# Tuning a nanobody against a HicB antitoxin

The surface this nanobody covers combines short strands, a loop and one side of a helix. It belongs to a bacterial HicB family antitoxin from a type II toxin-antitoxin system. All structures and binding changes described here are computed rather than measured.

Target sequence: MLAVYQITLEIQQLPEGPYLGTSPELPGLIVQAGTAEEVVALAPGIAKDLIEVMRETGQSLPVGLEPLEHPFRVTVIVPA

Starting nanobody: QVQLVESGGGLVQAGGSLRLSCAASGFTSSILVMAWFRRAPGKEREFVAAIILAVDITYYADSVKGRFTISRDHAKNTVSLQMNSLRPEDTAVYYCAAASGNYSGGFLPRAFDYWGQGTRVTVSA

Predicted starting complex, target first:
């Protein structure tokens, strides 16, 4: 079983309307989609692919990339 | 058709500065990220710097942090790379690249959809 990592996903709405997600722990993670929910849904797969490429090319993983700790916290979006 | 045209390359002594520019034209869709890559003779292209156009968030390879600055000219569709404190190991052909779509595949060359033809930078000792 491979290590499971945790990252922070920072999401902002762009002036034109779409949403942008980035992560301080994984600088190459850049996701744009029509909704914040879509950004959240896409980010884990993209992050996994980035980590796999780093491993396959012999790069060190980013220093801030931490294994998942227990207990961990999740912020959820609650519709109004 | 999207076209990327680099300019500003040349010969400079170590410790000197150069400013590269990349003019983008022919856009029919939004560009998410623009970046600079470089290729030294006999080596593969390596990432130098990137900028997310909508919000001016910037990224740098460790080898250039503190010496190079990527920026966007908001009046034109132009991205620049200010290169200070140049070293002989910075000698390379510098390429402008652009990525579109709703995600990024990191800062690898295959993640970028559009490429310029390159501008040569030579740093003499």
């Amino acid at each position: 079983m491979l290590a499971v990592y945790q990252i922070t996903l920072e999401i902002q709405q762009l002036p034109e309307g779409p949403y942008l997600g980035t992560s301080p722990e994984l600088p190459g993670l850049i996701v744009q989609a029509g909704t914040a929910e879509e950004v959240v849904a896409l980010a884990p797969g993209i992050a996994k692919d980035l980590i796999e490429v780093m491993r396959e090319t012999g790069q060190s993983l980013p220093v801030g990339l931490e294994p998942l700790e227990h207990p961990f916290r999740v912020t959820v979006i609650v519709p109004a | 058709q999207v076209q990327l045209v680099e300019s500003g390359g040349g010969l400079v002594q170590a410790g000197g500065s150069l400013r590269l520019s990349c003019a983008a034209s022919g856009f029919t869709s939004s560009i998410l990220v623009m970046a600079w890559f470089r290729r030294a003779p006999g080596k593969e292209r390596e990432f130098v710097a990137a900028i997310i156009l909508a919000v001016d968030i910037t990224y740098y390879a460790d080898s250039v942090k503190g010496r190079f600055t990527i920026s966007r000219d908001h009046a034109k569709n132009t991205v620049s790379l200010q290169m200070n404190s140049l070293r002989p190991e910075d000698t390379a052909v510098y390429y402008c690249a652009a990525a579109s779509g709703n995600y990024s595949g990191g800062f690898l060359p295959r993640a970028f959809d559009y490429w310029g033809q390159g501008t040569r930078v030579t740093v003499s000792a």

Numbering runs sequentially along each chain, not by an antibody scheme. Each design makes one substitution in the reference, the best binder so far, which is initially the starting nanobody.

1. Problem: In CDR1, binder Val33 rests against target Ile30. What's the predicted binding verdict on V33P? Solution: Unfavorable, with weaker binding expected. Proline makes no lasting contact, although binder Ser30 gains a hydrogen bond to target Glu16 and binder Ser104 meets target Ile46. Those gains apparently cannot replace valine's packing.

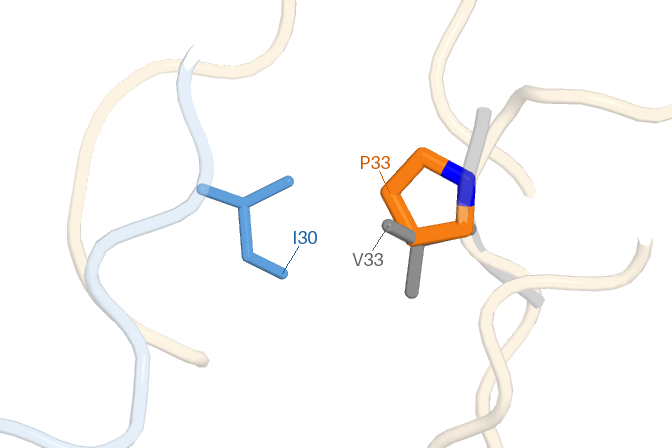
V33P beside target Ile30, with the old side chain gray, the new one orange and the target blue. Each close-up shows one of several predicted models, with close polar atoms joined by dashes; a bond that most other predictions lack is treated as absent in the text.

2. Problem: In CDR3, binder Ser104 lies against target Ile30, and their backbones share a hydrogen bond. Is S104R worth pursuing? Solution: Not for predicted binding, which is about unchanged. Arginine gives up both interactions and only grazes target Ile46. The contacts don't explain why this costs so little.

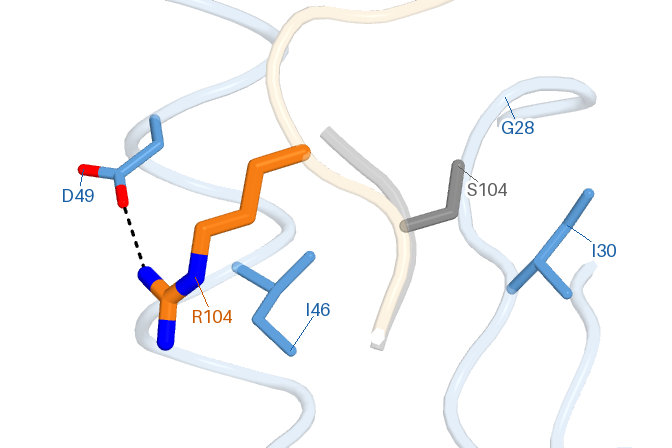
S104R with target Gly28, Ile30, Ile46 and Asp49.

3. Problem: Binder Gly106, in CDR3, brushes target Gly28 and Leu50. What does G106L do to modelled affinity? Solution: It lowers it. Leucine settles against target Gly28 and Ile30, while binder Phe107 loses contact with both. The added bulk seems to displace its neighbor.

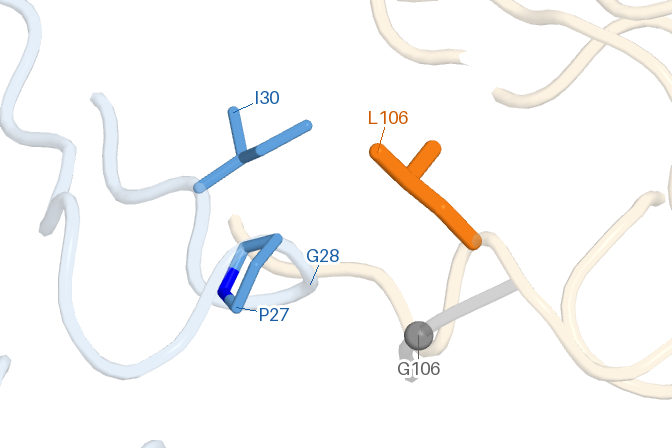
G106L near target Pro27, Gly28 and Ile30, with the old binder laid onto the new pose.

4. Problem: Binder Asn102, in CDR3, forms a backbone-to-backbone hydrogen bond with target Gln32. Does N102Q lose or gain predicted affinity? Solution: Neither. Glutamine keeps the same bond, which plausibly explains the tie, since main-chain pairing uses no side-chain atoms.

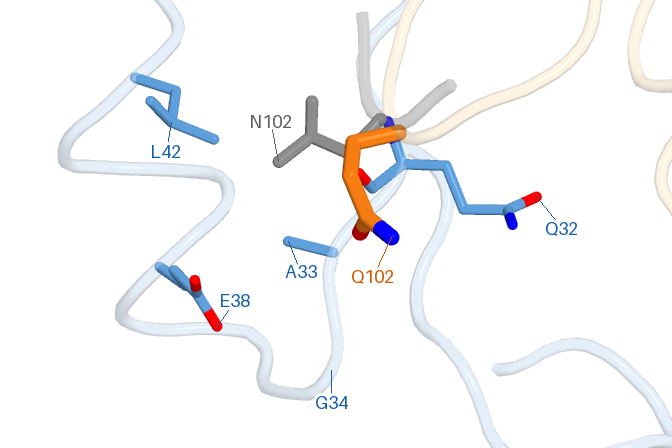
N102Q with target Gln32, Ala33, Gly34, Glu38 and Leu42.

5. Problem: Binder Gly106 is just within reach of target Gly28 and Leu50. Is G106T expected to improve, impair or maintain binding? Solution: It likely impairs it. Threonine makes firmer contact with target Leu50, but even this modest side chain may crowd the loop or restrict a backbone shape that glycine allows.

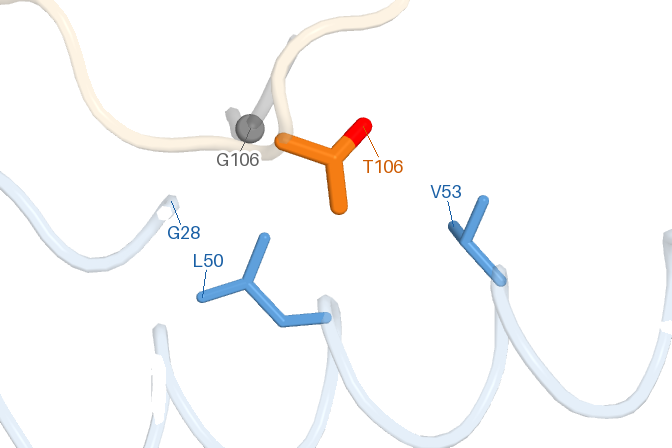
G106T with target Gly28, Leu50 and Val53.

6. Problem: Binder Leu32, in CDR1, covers target Ile30 and Gln32. What's the verdict on L32S? Solution: Strongly unfavorable, with far weaker predicted binding. The complex cannot be modelled reliably, so the new contacts are unknown. Small, polar serine probably cannot supply leucine's hydrophobic cover.

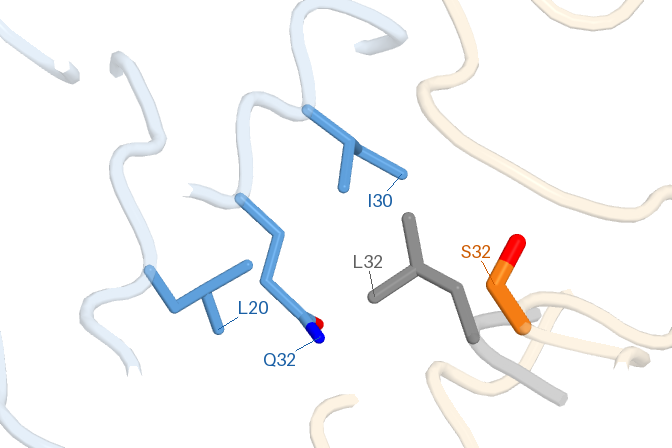
L32S with target Leu20, Ile30 and Gln32.

7. Problem: Binder Leu108, in CDR3, leans on Val53 in the target helix. Is L108F worth pursuing? Solution: Yes, it is predicted to bind better and becomes the reference. Phenylalanine reaches target Leu50, Val53 and Gln59, while binder Val55 gains contact with target Leu20. The broad ring likely covers the helix's nonpolar face more fully.

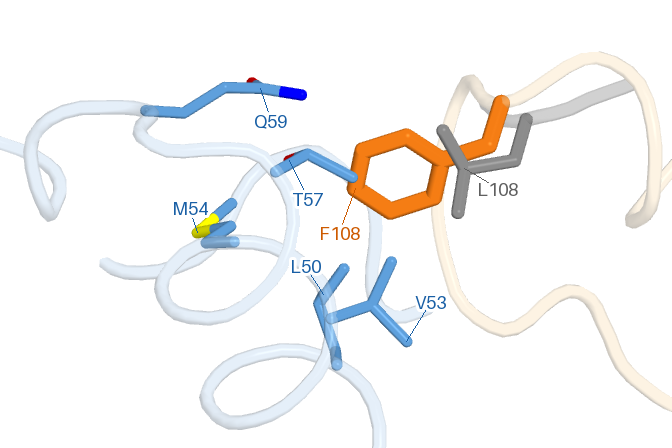
L108F with target Leu50, Val53, Met54 and Gln59.

8. Problem: Binder Tyr103, in CDR3, sits against target Ile46. What does Y103V do to computed affinity? Solution: Nothing meaningful. Valine still meets Ile46, suggesting that a small hydrophobic group is enough here.

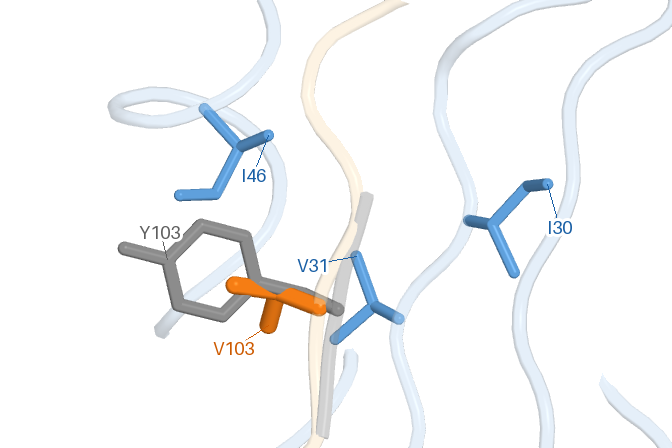
Y103V with target Ile30, Val31 and Ile46.

9. Problem: Binder Ser104 touches target Ile30 and hydrogen-bonds to its backbone. Does S104L lose or gain predicted affinity? Solution: It gains, and the substitution is carried forward. Leucine keeps both interactions, while binder Phe108 lets go of target Gln59. No new partner explains the gain, but leucine may suit nonpolar Ile30 better than serine or arginine does.

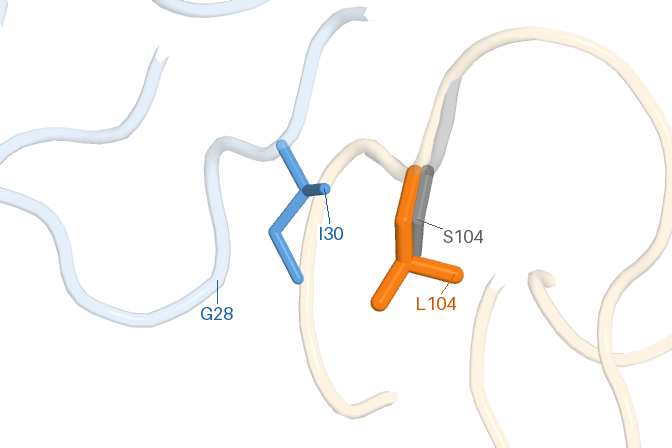
S104L with target Gly28 and Ile30.

10. Problem: Binder Val33 now only skims target Ile30. Is V33G expected to improve, impair or maintain binding? Solution: It likely impairs it. Glycine has no stable contact, and binder Ile52 loses target Leu20. Together with the proline result, this suggests that valine helps support the surrounding loops.

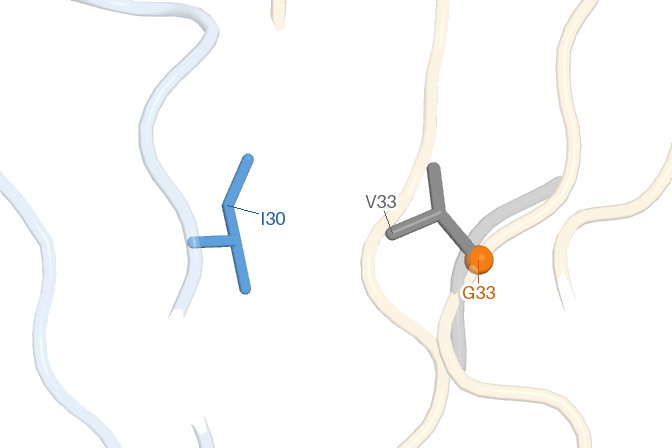
V33G beside target Ile30.

11. Problem: In CDR2, binder Val55 contacts target Leu20. What's the verdict on V55Y? Solution: Indifferent, with no real change in predicted binding. Tyrosine lies against target Gln12, Leu14 and Leu20, and hydrogen-bonds to target Gln32 and the Pro18 backbone. Binder Ala54, however, loses target Leu14. That loss, and the cost of stripping water from polar groups, may cancel the gains.

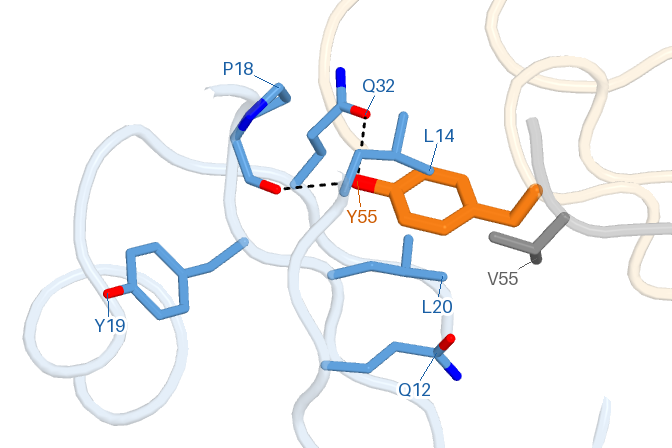
V55Y with target Gln12, Leu14, Pro18, Leu20 and Gln32.

12. Problem: Binder Arg110, in CDR3, rests on target Val53. Is R110M worth pursuing? Solution: Not for binding, which is predicted to stay level. Methionine keeps that contact, although binder Phe107 slips off target Ile30. The positive charge appears dispensable.

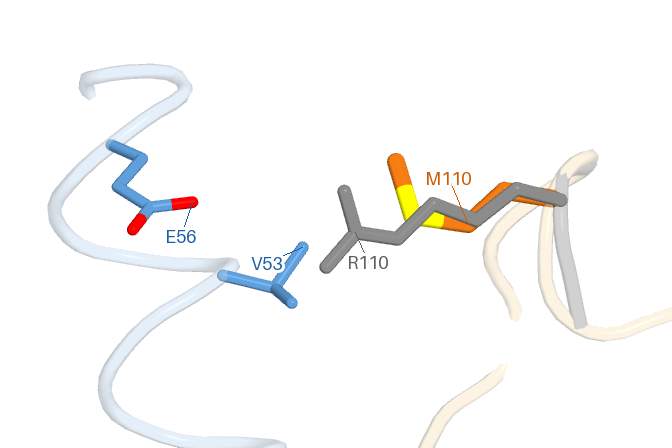
R110M with target Val53 and Glu56.

13. Problem: In the current reference, binder Gly106 shares a backbone hydrogen bond with target Gly28. What does G106R do to predicted affinity? Solution: It lowers it sharply. No trustworthy bound arrangement emerges. As with leucine and threonine, the likely trouble is fitting a side chain where the two backbones come so close.

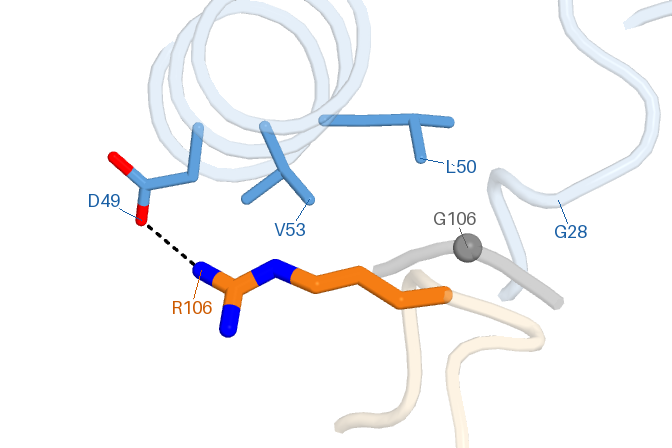
G106R with target Gly28, Asp49, Leu50 and Val53.

14. Problem: Binder Phe107, in CDR3, spans target Pro27, Gly28 and Ile30. Does F107Y lose or gain modelled affinity? Solution: It loses a great deal. Tyrosine stays on Pro27 and Gly28 and hydrogen-bonds to the Pro27 backbone, but leaves Ile30. Accommodating the hydroxyl may pull the ring out of its hydrophobic seat.

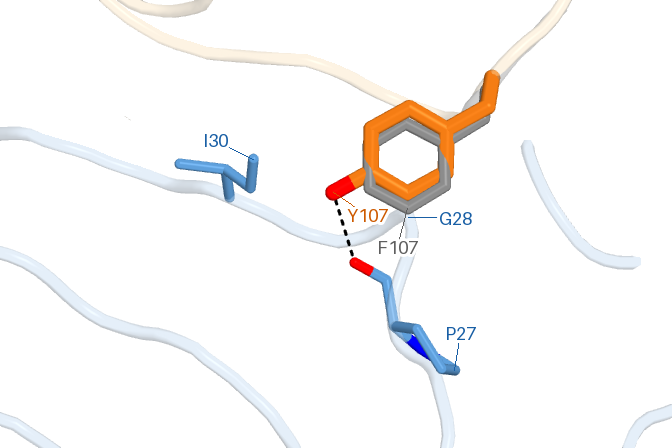
F107Y with target Pro27, Gly28 and Ile30.

15. Problem: Binder Tyr59, in CDR2, lies against target Pro27. Is Y59I expected to improve, impair or maintain binding? Solution: It likely impairs it severely. Isoleucine hardly reaches Pro27, and binder Ile52 loses target Leu20. Aromatic rings often stack well on proline, and a branched chain is probably a poor substitute.

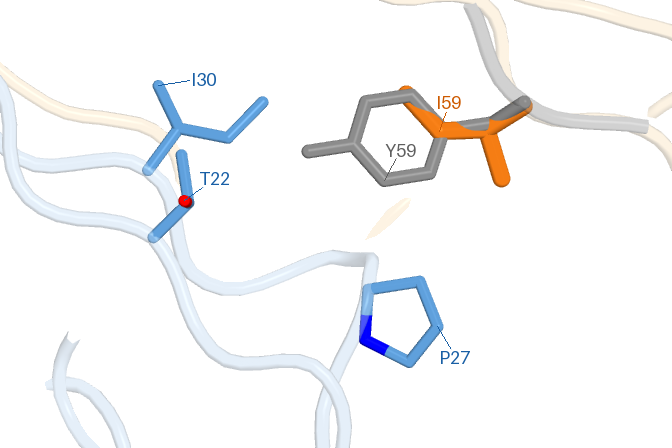
Y59I with target Thr22, Pro27 and Ile30.

16. Problem: The reference still has binder Tyr59 on target Pro27. What's the verdict on Y59V? Solution: Very unfavorable, with much weaker binding predicted. Valine does contact Pro27, but binder Ile52 again parts from target Leu20. Touching the proline is apparently not enough, and tyrosine may also hold CDR2 in position.

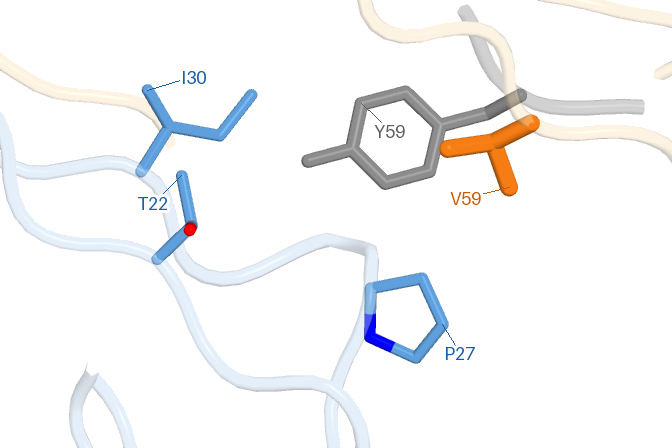
Y59V with target Thr22, Pro27 and Ile30.

17. Problem: Binder Tyr103 now touches both Val31 and Ile46 of the target. Is Y103I worth pursuing? Solution: Not for computed binding, which is about the same. Isoleucine keeps only Ile46, while binder Asn102 adds packing and a hydrogen bond with target Gln32. As with valine, the ring seems optional.

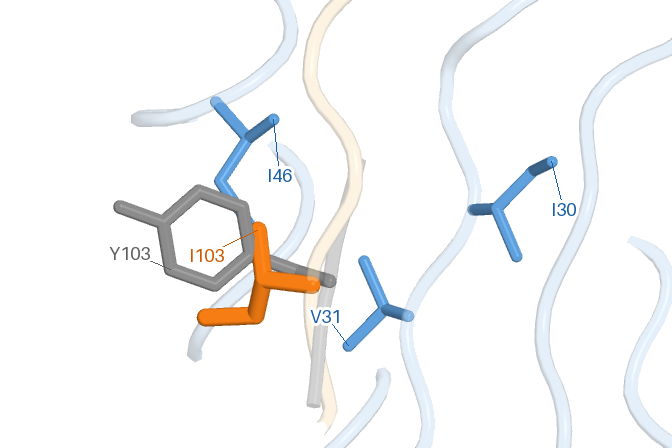
Y103I with target Ile30, Val31 and Ile46.

18. Problem: Binder Arg110 leans against target Val53. What does R110N do to predicted affinity? Solution: Nothing meaningful; it holds steady. Asparagine makes no persistent contact with the target. Alongside the methionine result, this implies that the position contributes little.

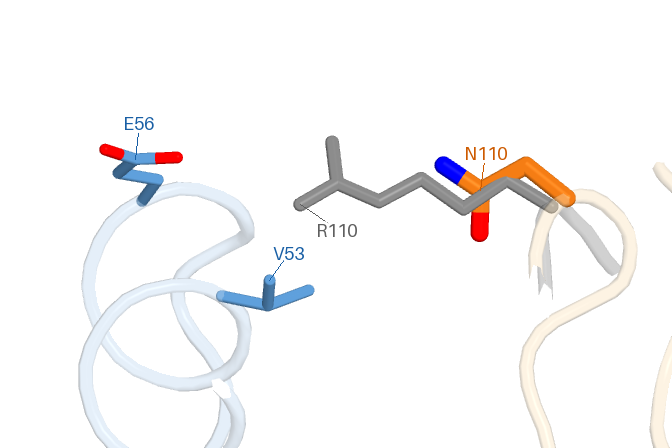
R110N with target Val53 and Glu56.

19. Problem: Binder Gly105, in CDR3, lightly touches target Gly28, Ile46 and Leu50. Does G105F lose or gain predicted affinity? Solution: It gains, and this design becomes the reference. Phenylalanine reaches target Val53, although binder Phe107 loses target Ile30. Extra hydrophobic cover on the helix probably outweighs that loss.

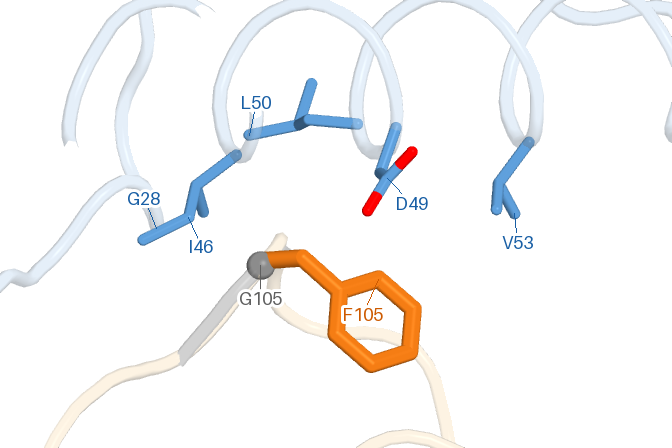
G105F with target Gly28, Ile46, Leu50 and Val53.

The best design overall is S104L+G105F+L108F. It is predicted to bind far better than the start, and its interface is modelled with confidence.

Final nanobody: QVQLVESGGGLVQAGGSLRLSCAASGFTSSILVMAWFRRAPGKEREFVAAIILAVDITYYADSVKGRFTISRDHAKNTVSLQMNSLRPEDTAVYYCAAASGNYLFGFFPRAFDYWGQGTRVTVSA

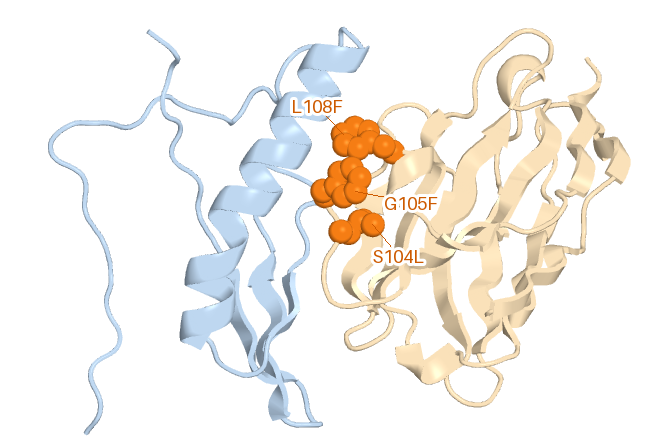
The final complex, with the target pale blue, the binder pale orange and the side chains of S104L+G105F+L108F as orange spheres.

Against this target, the predictions favor backbone pairing surrounded by hydrophobic side chains. Binder positions 102, 104 and 106 hydrogen-bond to the main chain of target Gln32, Ile30 and Gly28, respectively. Leucine is the best of the residues tried at 104, while phenylalanines at 105 and 108 together cover target Leu50, Val53 and Met54 on the helix. The models also favor keeping binder Leu32 over target Ile30 and Gln32, with binder Val33 beside it, and the rings of binder Tyr59 and Phe107 against target Pro27. Binder Ile52 and Ala54 add contacts, but neither is varied here.

There appears to be latitude in the binder for either amide at 102, several hydrophobic side chains at 103, valine or tyrosine at 55, and quite different residues at 110. The changes to avoid, by these predictions, are a side chain at 106, a hydroxyl on the ring at 107, a smaller branched residue at 59, serine at 32, and proline or glycine at 33.